# Designing a minibinder against bacterial large ribosomal subunit protein uL18

Target sequence: MKLKNRSSAKVTKRLKNKARIRKKVDGSAERPRLAVYRSGRHVYAQIIDDSTGKTLVSFSTLQGDIKAKNIDSAKKVGAELAKLALSKNIKNVVFDRSGYVFHGRVKAVADGAREAGLSF

Starting binder sequence: SKKRAILTAYMIVAFEMAENGEDISVESVRAKGKRYWKRNGKAFLGEDDEDEEVTDEELDELAKRALRQFRNFLAQQ

Predicted starting complex, target first:
């Protein structure tokens, strides 16, 4: 009985996953997606309206004043991204944690963005 | 979701390829992204996400989406 219920749940889960993926992956114009990408050298961040495919705001450690690959630099990227977003009346975002463990530089970007005024 | 996590992996490898002066295409992003995903991606998947099936066609679309987002990032620099 329990094993058969697990098998039925797996099939149902596959169908639900397809529907959920279409509904849950994308950010929107009202709550665009804040995505972070960490390379070995730099941290990159974007706020994206997935409904149009447009990047609304971007910032990275490549820009000017931020050269170190550390937690403090990642926090500054988050803060500067948030300042740019707020200047365009973007306050509410969805923070995209997909593909990362939420700690270190990724968490620092989130912390910096919140401290600068973004809501998520 | 697994697709969103794969998209992140594709974006990461695109930025790394750009930093190294490498050619960036759907094909190279998929190849390097697959290697990145094997090293890093499964650590983030919950039980429900592990059952998510992603077709080759969907992987192509994710790579094209990643390239579009990457190029949009560059255009704002």
């Amino acid at each position: 009985m329990k094993l058969k219920n697990r098998s039925s749940a797996k099939v149902t889960k596959r169908l639900k996953n397809k529907a959920r993926i279409r509904k849950k992956v994308d950010g929107s114009a009202e709550r665009p997606r804040l995505a972070v990408y960490r390379s070995g050298r730099h941290v990159y961040a974007q706020i994206i309206d997935d409904s149009t495919g447009k990047t609304l705001v971007s910032f990275s450690t490549l820009q000017g004043d931020i050269k170190a690959k550390n937690i403090d630099s990642a926090k500054k990227v988050g803060a500067e991204l948030a300042k740019l977003a707020l200047s365009k009346n973007i306050k509410n975002v969805v923070f995209d944690r997909s593909g990362y463990v939420f700690h270190g530089r990724v968490k620092a970007v989130a912390d910096g963005a919140r401290e600068a005024g973004l809501s998520f | 979701s697994k697709k969103r996590a794969i998209l992140t992996a594709y974006m990461i490898v695109a930025f790394e390829m750009a930093e190294n002066g490498e050619d960036i295409s759907v094909e190279s992003v998929r190849a390097k992204g697959k290697r990145y995903w094997k090293r890093n991606g499964k650590a983030f998947l919950g039980e429900d996400d592990e059952d998510e099936e992603v077709t080759d066609e969907e992987l192509d679309e994710l790579a094209k989406r990643a390239l579009r987002q990457f190029r949009n990032f560059l255009a704002q620099q």

Every structure and binding outcome here is computed by a predictive model, and none is measured.

## Trial 1: Gln69Leu and Gln76Ala

With leucine in place of the binder's Gln69 and alanine in place of Gln76, the predicted effect on binding is favorable. Both lie in helix 4. Leu69 gives up hydrogen bonds to target Arg33 and Gln46 but still rests against Ile48. Ala76 trades hydrogen bonds to target Thr55 and Ser58 for a close fit against Thr55. Those bonds seem dispensable, perhaps because they only replace bonds to water. Both changes enter the running best.

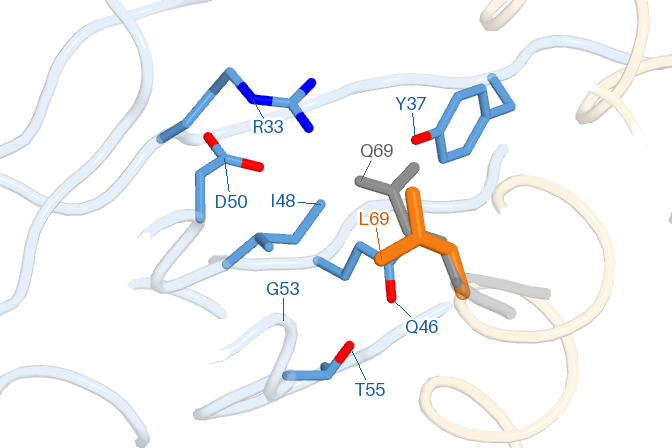
Gln69Leu near target Arg33, Gln46 and Ile48, with the old side chain gray, the new one orange and target residues blue. Dashes in these pictures mark polar contacts in a single prediction; the text goes by what most predictions agree on, which may be fewer bonds.

## Trial 2: Arg4Ser, Ala5Arg, Phe44Tyr and Phe73Val

The binder takes serine in place of Arg4, arginine in place of Ala5, tyrosine in place of Phe44 and valine in place of Phe73. It is predicted to bind far less strongly than the running best, and no reliable arrangement emerges. In the running best, binder Arg4 in helix 1 forms salt bridges with target Asp26 and Asp96, while Phe73 in helix 4 covers the target's strands at Tyr44, Ala45, Gln46, Ser58 and Phe59. Losing either could be costly.

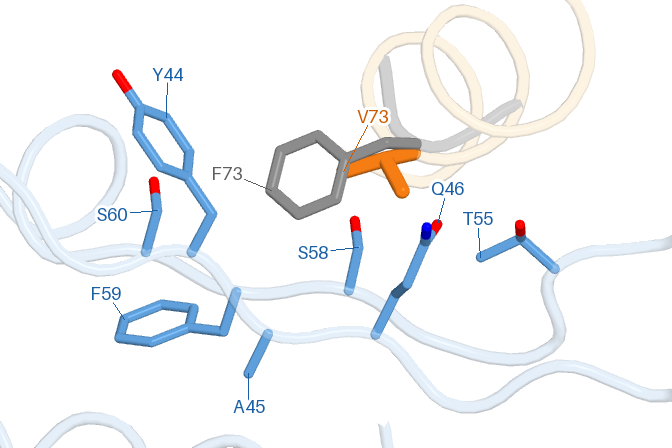
Phe73Val near target Tyr44, Gln46 and Phe59, with the variant overlaid on the earlier pose.

## Trial 3: Phe44Tyr and Gly46Arg

Tyrosine in place of the binder's Phe44 and arginine in place of Gly46 give predicted binding on par with the running best. Binder Tyr44, in helix 2, keeps the old ring's contact with target Gly99 and adds Tyr100. Binder position 46, in a loop, stays clear of the target. Neither change is kept.

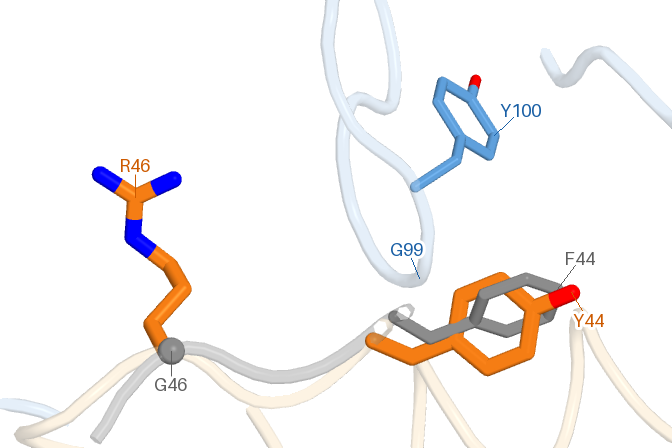
Phe44Tyr and Gly46Arg, shown with target Gly99 and Tyr100.

## Trial 4: Ile12Val and Ala43Glu

With valine in place of the binder's Ile12 and glutamate in place of Ala43, the predicted effect is neutral. Position 12, in helix 1, shifts from target Tyr100 to Arg38 and Ser39. Binder Glu43 gains a salt bridge with target Arg38, but exposed charge pairs often earn little. Neither change is kept.

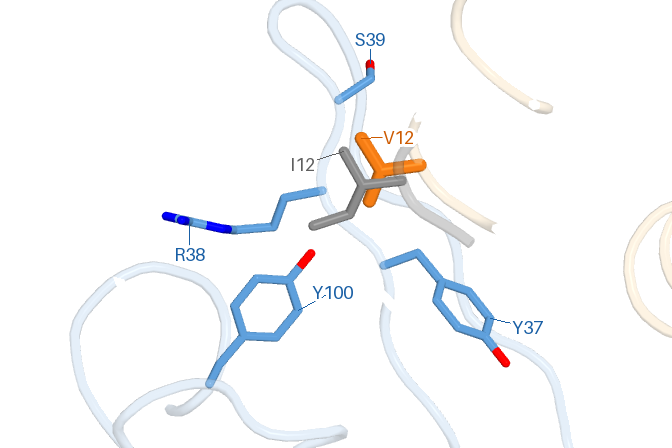
Ile12Val near target Arg38, Ser39 and Tyr100.

## Trial 5: Met11Glu and Phe73Tyr

The binder with glutamate in place of Met11 and tyrosine in place of Phe73 is expected to bind far less strongly than the running best. It has no dependable placement. Met11, in helix 1, previously lay against target Tyr37. Burying a charge there, or a hydroxyl at binder position 73, may be costly.

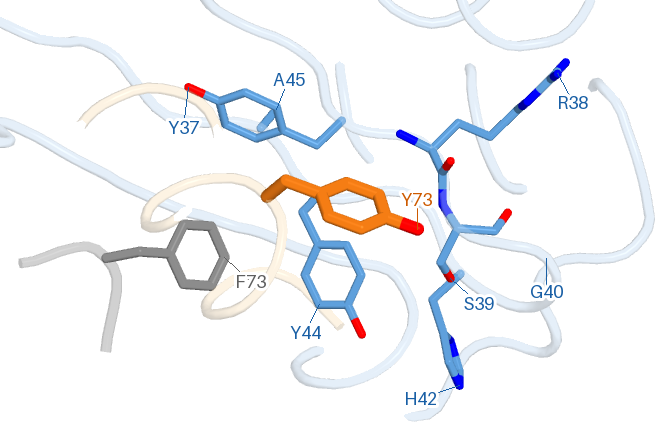
Phe73Tyr with target Tyr37, Tyr44 and Ala45, the variant overlaid on the earlier pose.

## Trial 6: Arg4Tyr, Thr8Asn, Phe15Tyr and Ala76Met

The binder takes tyrosine in place of Arg4, asparagine in place of Thr8, tyrosine in place of Phe15 and methionine in place of Ala76. Predicted binding is looser than the running best. Binder Tyr4, Asn8 and Tyr15 all find new hydrogen bonds, and Met76 reaches target Val57. However, the Arg4 salt bridges disappear, as does Thr8's bond to the backbone of target Ser98, and binder Phe73 loses part of its footing. These losses may outweigh the gains.

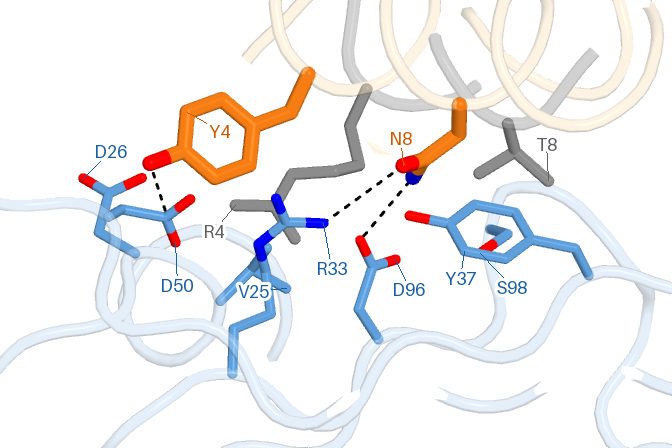
Arg4Tyr and Thr8Asn near target Asp26, Arg33, Asp96 and Ser98.

## Trial 7: Glu19Phe and Leu69Val

With phenylalanine in place of the binder's Glu19 and valine in place of Leu69, the predicted effect is strongly detrimental. Glu19, in helix 1, donates no ring surface but accepts hydrogen bonds from target Ser39 and Tyr44, which phenylalanine cannot do. The binder docks differently, with Phe19 against target Arg22, Ser98 and Tyr100, while Val69 leaves target Ile48 and only grazes Tyr44. The lost bonds may help set the original orientation.

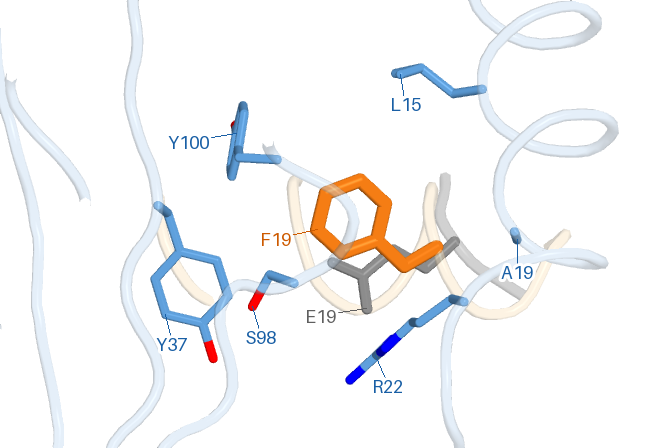
Glu19Phe near target Arg22, Ser98 and Tyr100, with the old binder overlaid on the new pose.

## Trial 8: Met11Ile and Phe73Leu

The binder with isoleucine in place of Met11 and leucine in place of Phe73 is predicted to bind less strongly than the running best. Ile11 still meets target Tyr37. Leu73 keeps most of the ring's neighbors, losing target Phe59 and gaining Tyr37 and Gln63. Both changes preserve nonpolar character, so shape may matter at one or both sites.

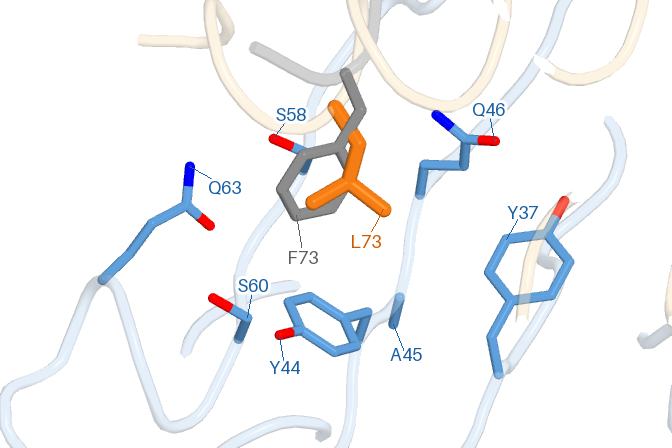
Phe73Leu near target Tyr44, Gln46 and Ser58.

## Trial 9: Met11Gln and Asn72Gly

Glutamine in place of the binder's Met11 and glycine in place of Asn72 give far looser predicted binding than the running best, with no trustworthy structure for the complex. Glutamine is close to methionine in size, but its polar amide may suit target Tyr37 poorly. Glycine removes the helix 4 side chain that bonded to target Gly53. This trial cannot separate the two effects.

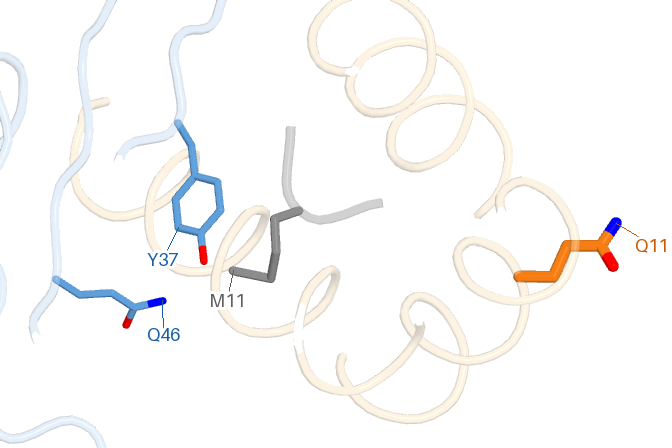
Met11Gln near target Tyr37 and Gln46, with the variant overlaid on the earlier pose.

## Trial 10: Ile12Trp and Asn72Gln

With tryptophan in place of the binder's Ile12 and glutamine in place of Asn72, the predicted effect is detrimental. Trp12 spreads from target Tyr100 onto Tyr37 and Arg38, and Gln72 adds contacts with target Lys54 and Thr55. Meanwhile, binder Arg4 loses its salt bridge to target Asp96, and binder Thr8 and Glu16 lose packing. The larger side chains may nudge helix 1 out of place.

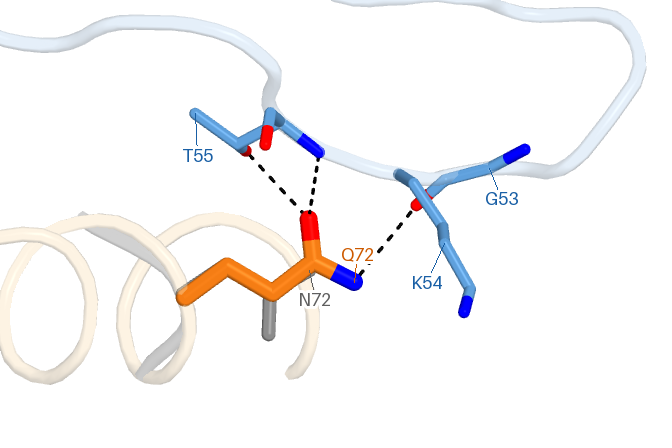
Asn72Gln near target Gly53, Lys54 and Thr55, with the old binder overlaid on the new pose.

## Trial 11: Arg4Gln, Ala5Val, Met11Leu and Asp51Glu

The binder takes glutamine in place of Arg4, valine in place of Ala5, leucine in place of Met11 and glutamate in place of Asp51. It is expected to bind far less strongly than the running best. Leu11 still meets target Tyr37, Val5 brushes target Gly99, and binder position 51 remains outside the interface. Gln4 makes no lasting contact, so the lost pairing with target Asp26 and Asp96 is the likeliest cause.

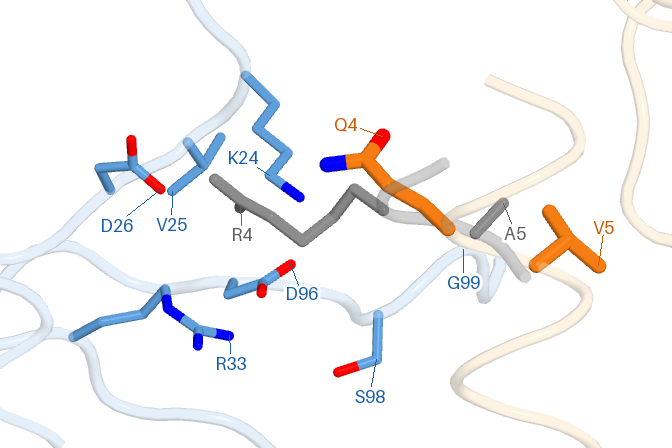
Arg4Gln and Ala5Val near target Asp26, Asp96 and Gly99.

## Trial 12: Leu69His and Gln77Asn

Histidine in place of the binder's Leu69 and asparagine in place of Gln77 leave predicted binding level with the running best. His69 still rests against target Ile48 and adds a backbone hydrogen bond to Gln46. At the binder's tail, Asn77 exchanges contact with target Gln63 for a bond to the Ser58 backbone. Both sites seem to allow some variety, but neither change is kept.

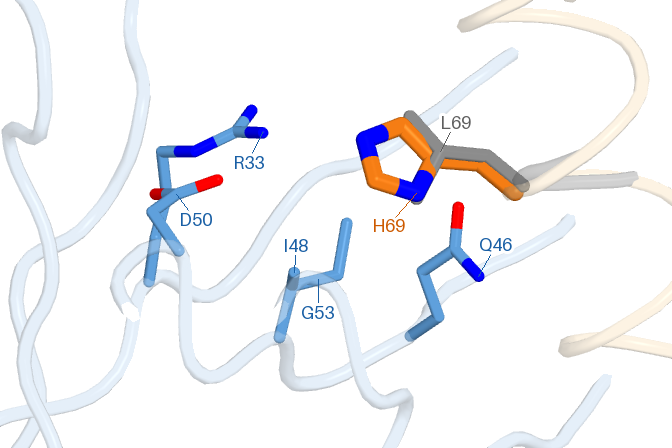
Leu69His near target Gln46 and Ile48, with the old binder overlaid on the new pose.

## Trial 13: Phe15Asp and Phe44Tyr

With aspartate in place of the binder's Phe15 and tyrosine in place of Phe44, the predicted effect is strongly detrimental, and the binder's position becomes uncertain. Phe15, in helix 1, previously lay against target Tyr37 and Tyr44. Since Phe44Tyr appears tolerated in trial 3, the likely cause is a short, charged side chain facing those rings.

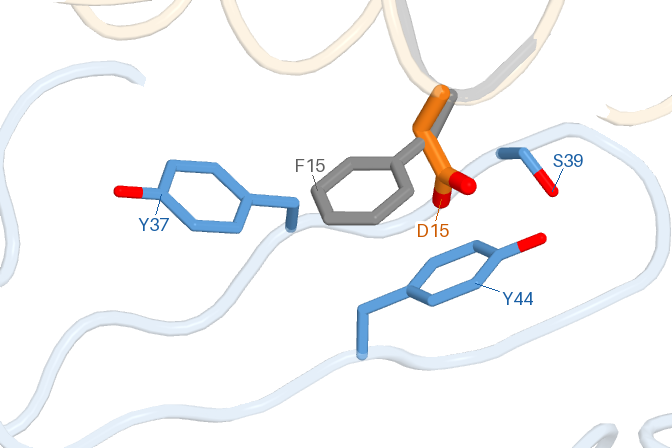
Phe15Asp near target Tyr37 and Tyr44, with the variant overlaid on the earlier pose.

## Trial 14: Phe44Tyr and Asn72Gly

The binder with tyrosine in place of Phe44 and glycine in place of Asn72 is predicted to bind more strongly than the running best. Binder Tyr44 again extends from target Gly99 to Tyr100. Gly72 loses the bond to target Gly53 and only skims Gln46 and Thr55, while binder Leu69 and Phe73 gain contacts with target Gln46 and Gln63, respectively. Helix 4 may sit more snugly, though neither change is tested alone. The result also points to binder Gln11 as the trouble in trial 9. Both changes enter the running best.

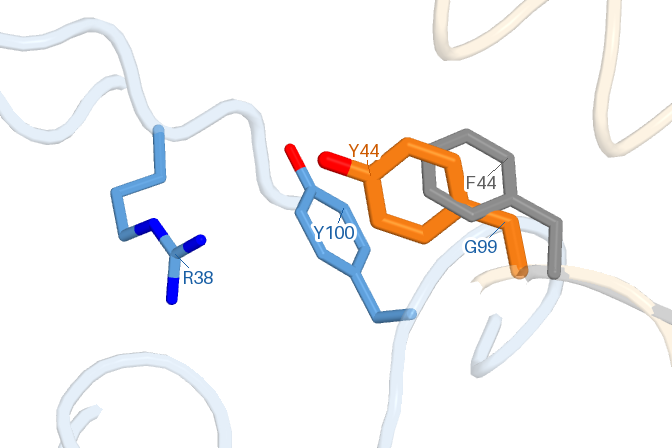
Phe44Tyr near target Arg38, Gly99 and Tyr100.

## Trial 15: Asp48Tyr and Phe73Ser

Tyrosine in place of the binder's Asp48 and serine in place of Phe73 give looser predicted binding than the running best. Position 48, in helix 3, is away from the interface. Of the ring's many target neighbors, Ser73 retains only Gln46 and a backbone bond to Ser58, which probably explains the decline. Binder Tyr44 also leaves target Gly99 and Tyr100.

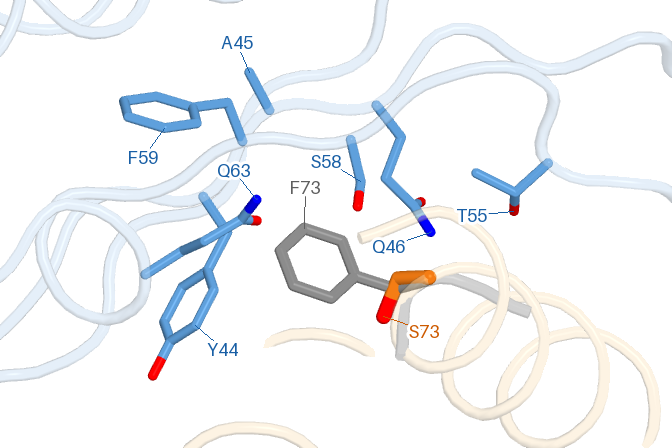
Phe73Ser near target Tyr44, Gln46, Ser58 and Phe59.

## Trial 16: Lys3Arg, Ile12Val, Ala31Arg and Phe70Tyr

The binder takes arginine in place of Lys3, valine in place of Ile12, arginine in place of Ala31 and tyrosine in place of Phe70. The predicted effect is favorable. Only position 12 touches the target, shifting from its Tyr37 and Tyr100 to Arg38. Ile12Val also appears in neutral trial 4, and the contacts do not explain this gain. All four changes enter the running best.

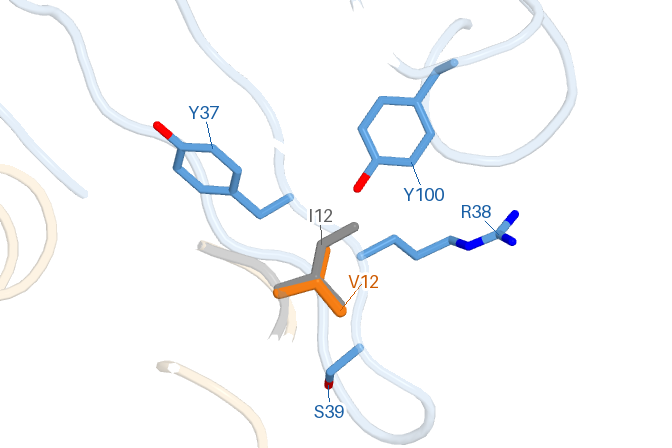
Ile12Val near target Tyr37, Arg38 and Tyr100.

## The final design

The best design combines the changes from trials 1, 14 and 16. Its interface is modelled with confidence, and its predicted binding is far better than the starting binder's.

Final sequence: SKRRAILTAYMVVAFEMAENGEDISVESVRRKGKRYWKRNGKAYLGEDDEDEEVTDEELDELAKRALRLYRGFLAAQ

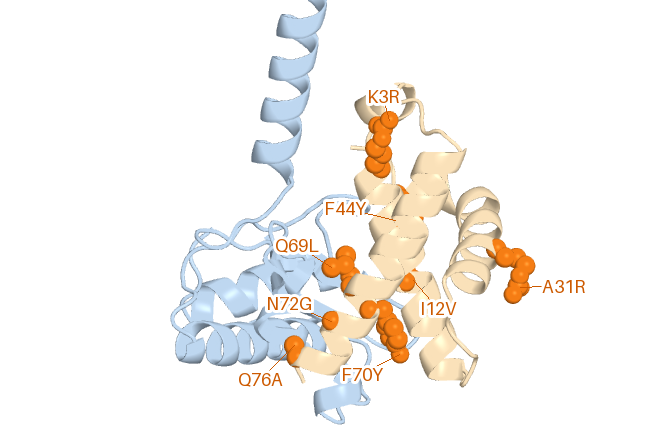
The final complex, with the target pale blue, the binder pale orange and side chains that differ from the start as orange spheres.

## What this target wants from a binder

The predictions favor nonpolar cover over the target's strands: binder Met11 against target Tyr37, binder Phe15 against target Tyr37 and Tyr44, and binder Phe73 across target Tyr44 to Gln46, Ser58 and Phe59. They also favor polar anchors along helix 1, with binder Arg4 paired to target Asp26, binder Thr8 bonded to target Ser98, and binder Glu19 bonded to target Ser39 and Tyr44. Every variant altering one of these binder positions fares worse, though always alongside other changes.

Around this core, the predictions favor binder Leu69 or His69 against target Ile48, an aromatic ring at binder position 44 beside target Gly99, and small residues at binder positions 12, 72 and 76. They argue against removing the positive charge at position 4, placing charged or small polar groups against the target's tyrosine-rich patch, and adding bulk merely to gain contacts.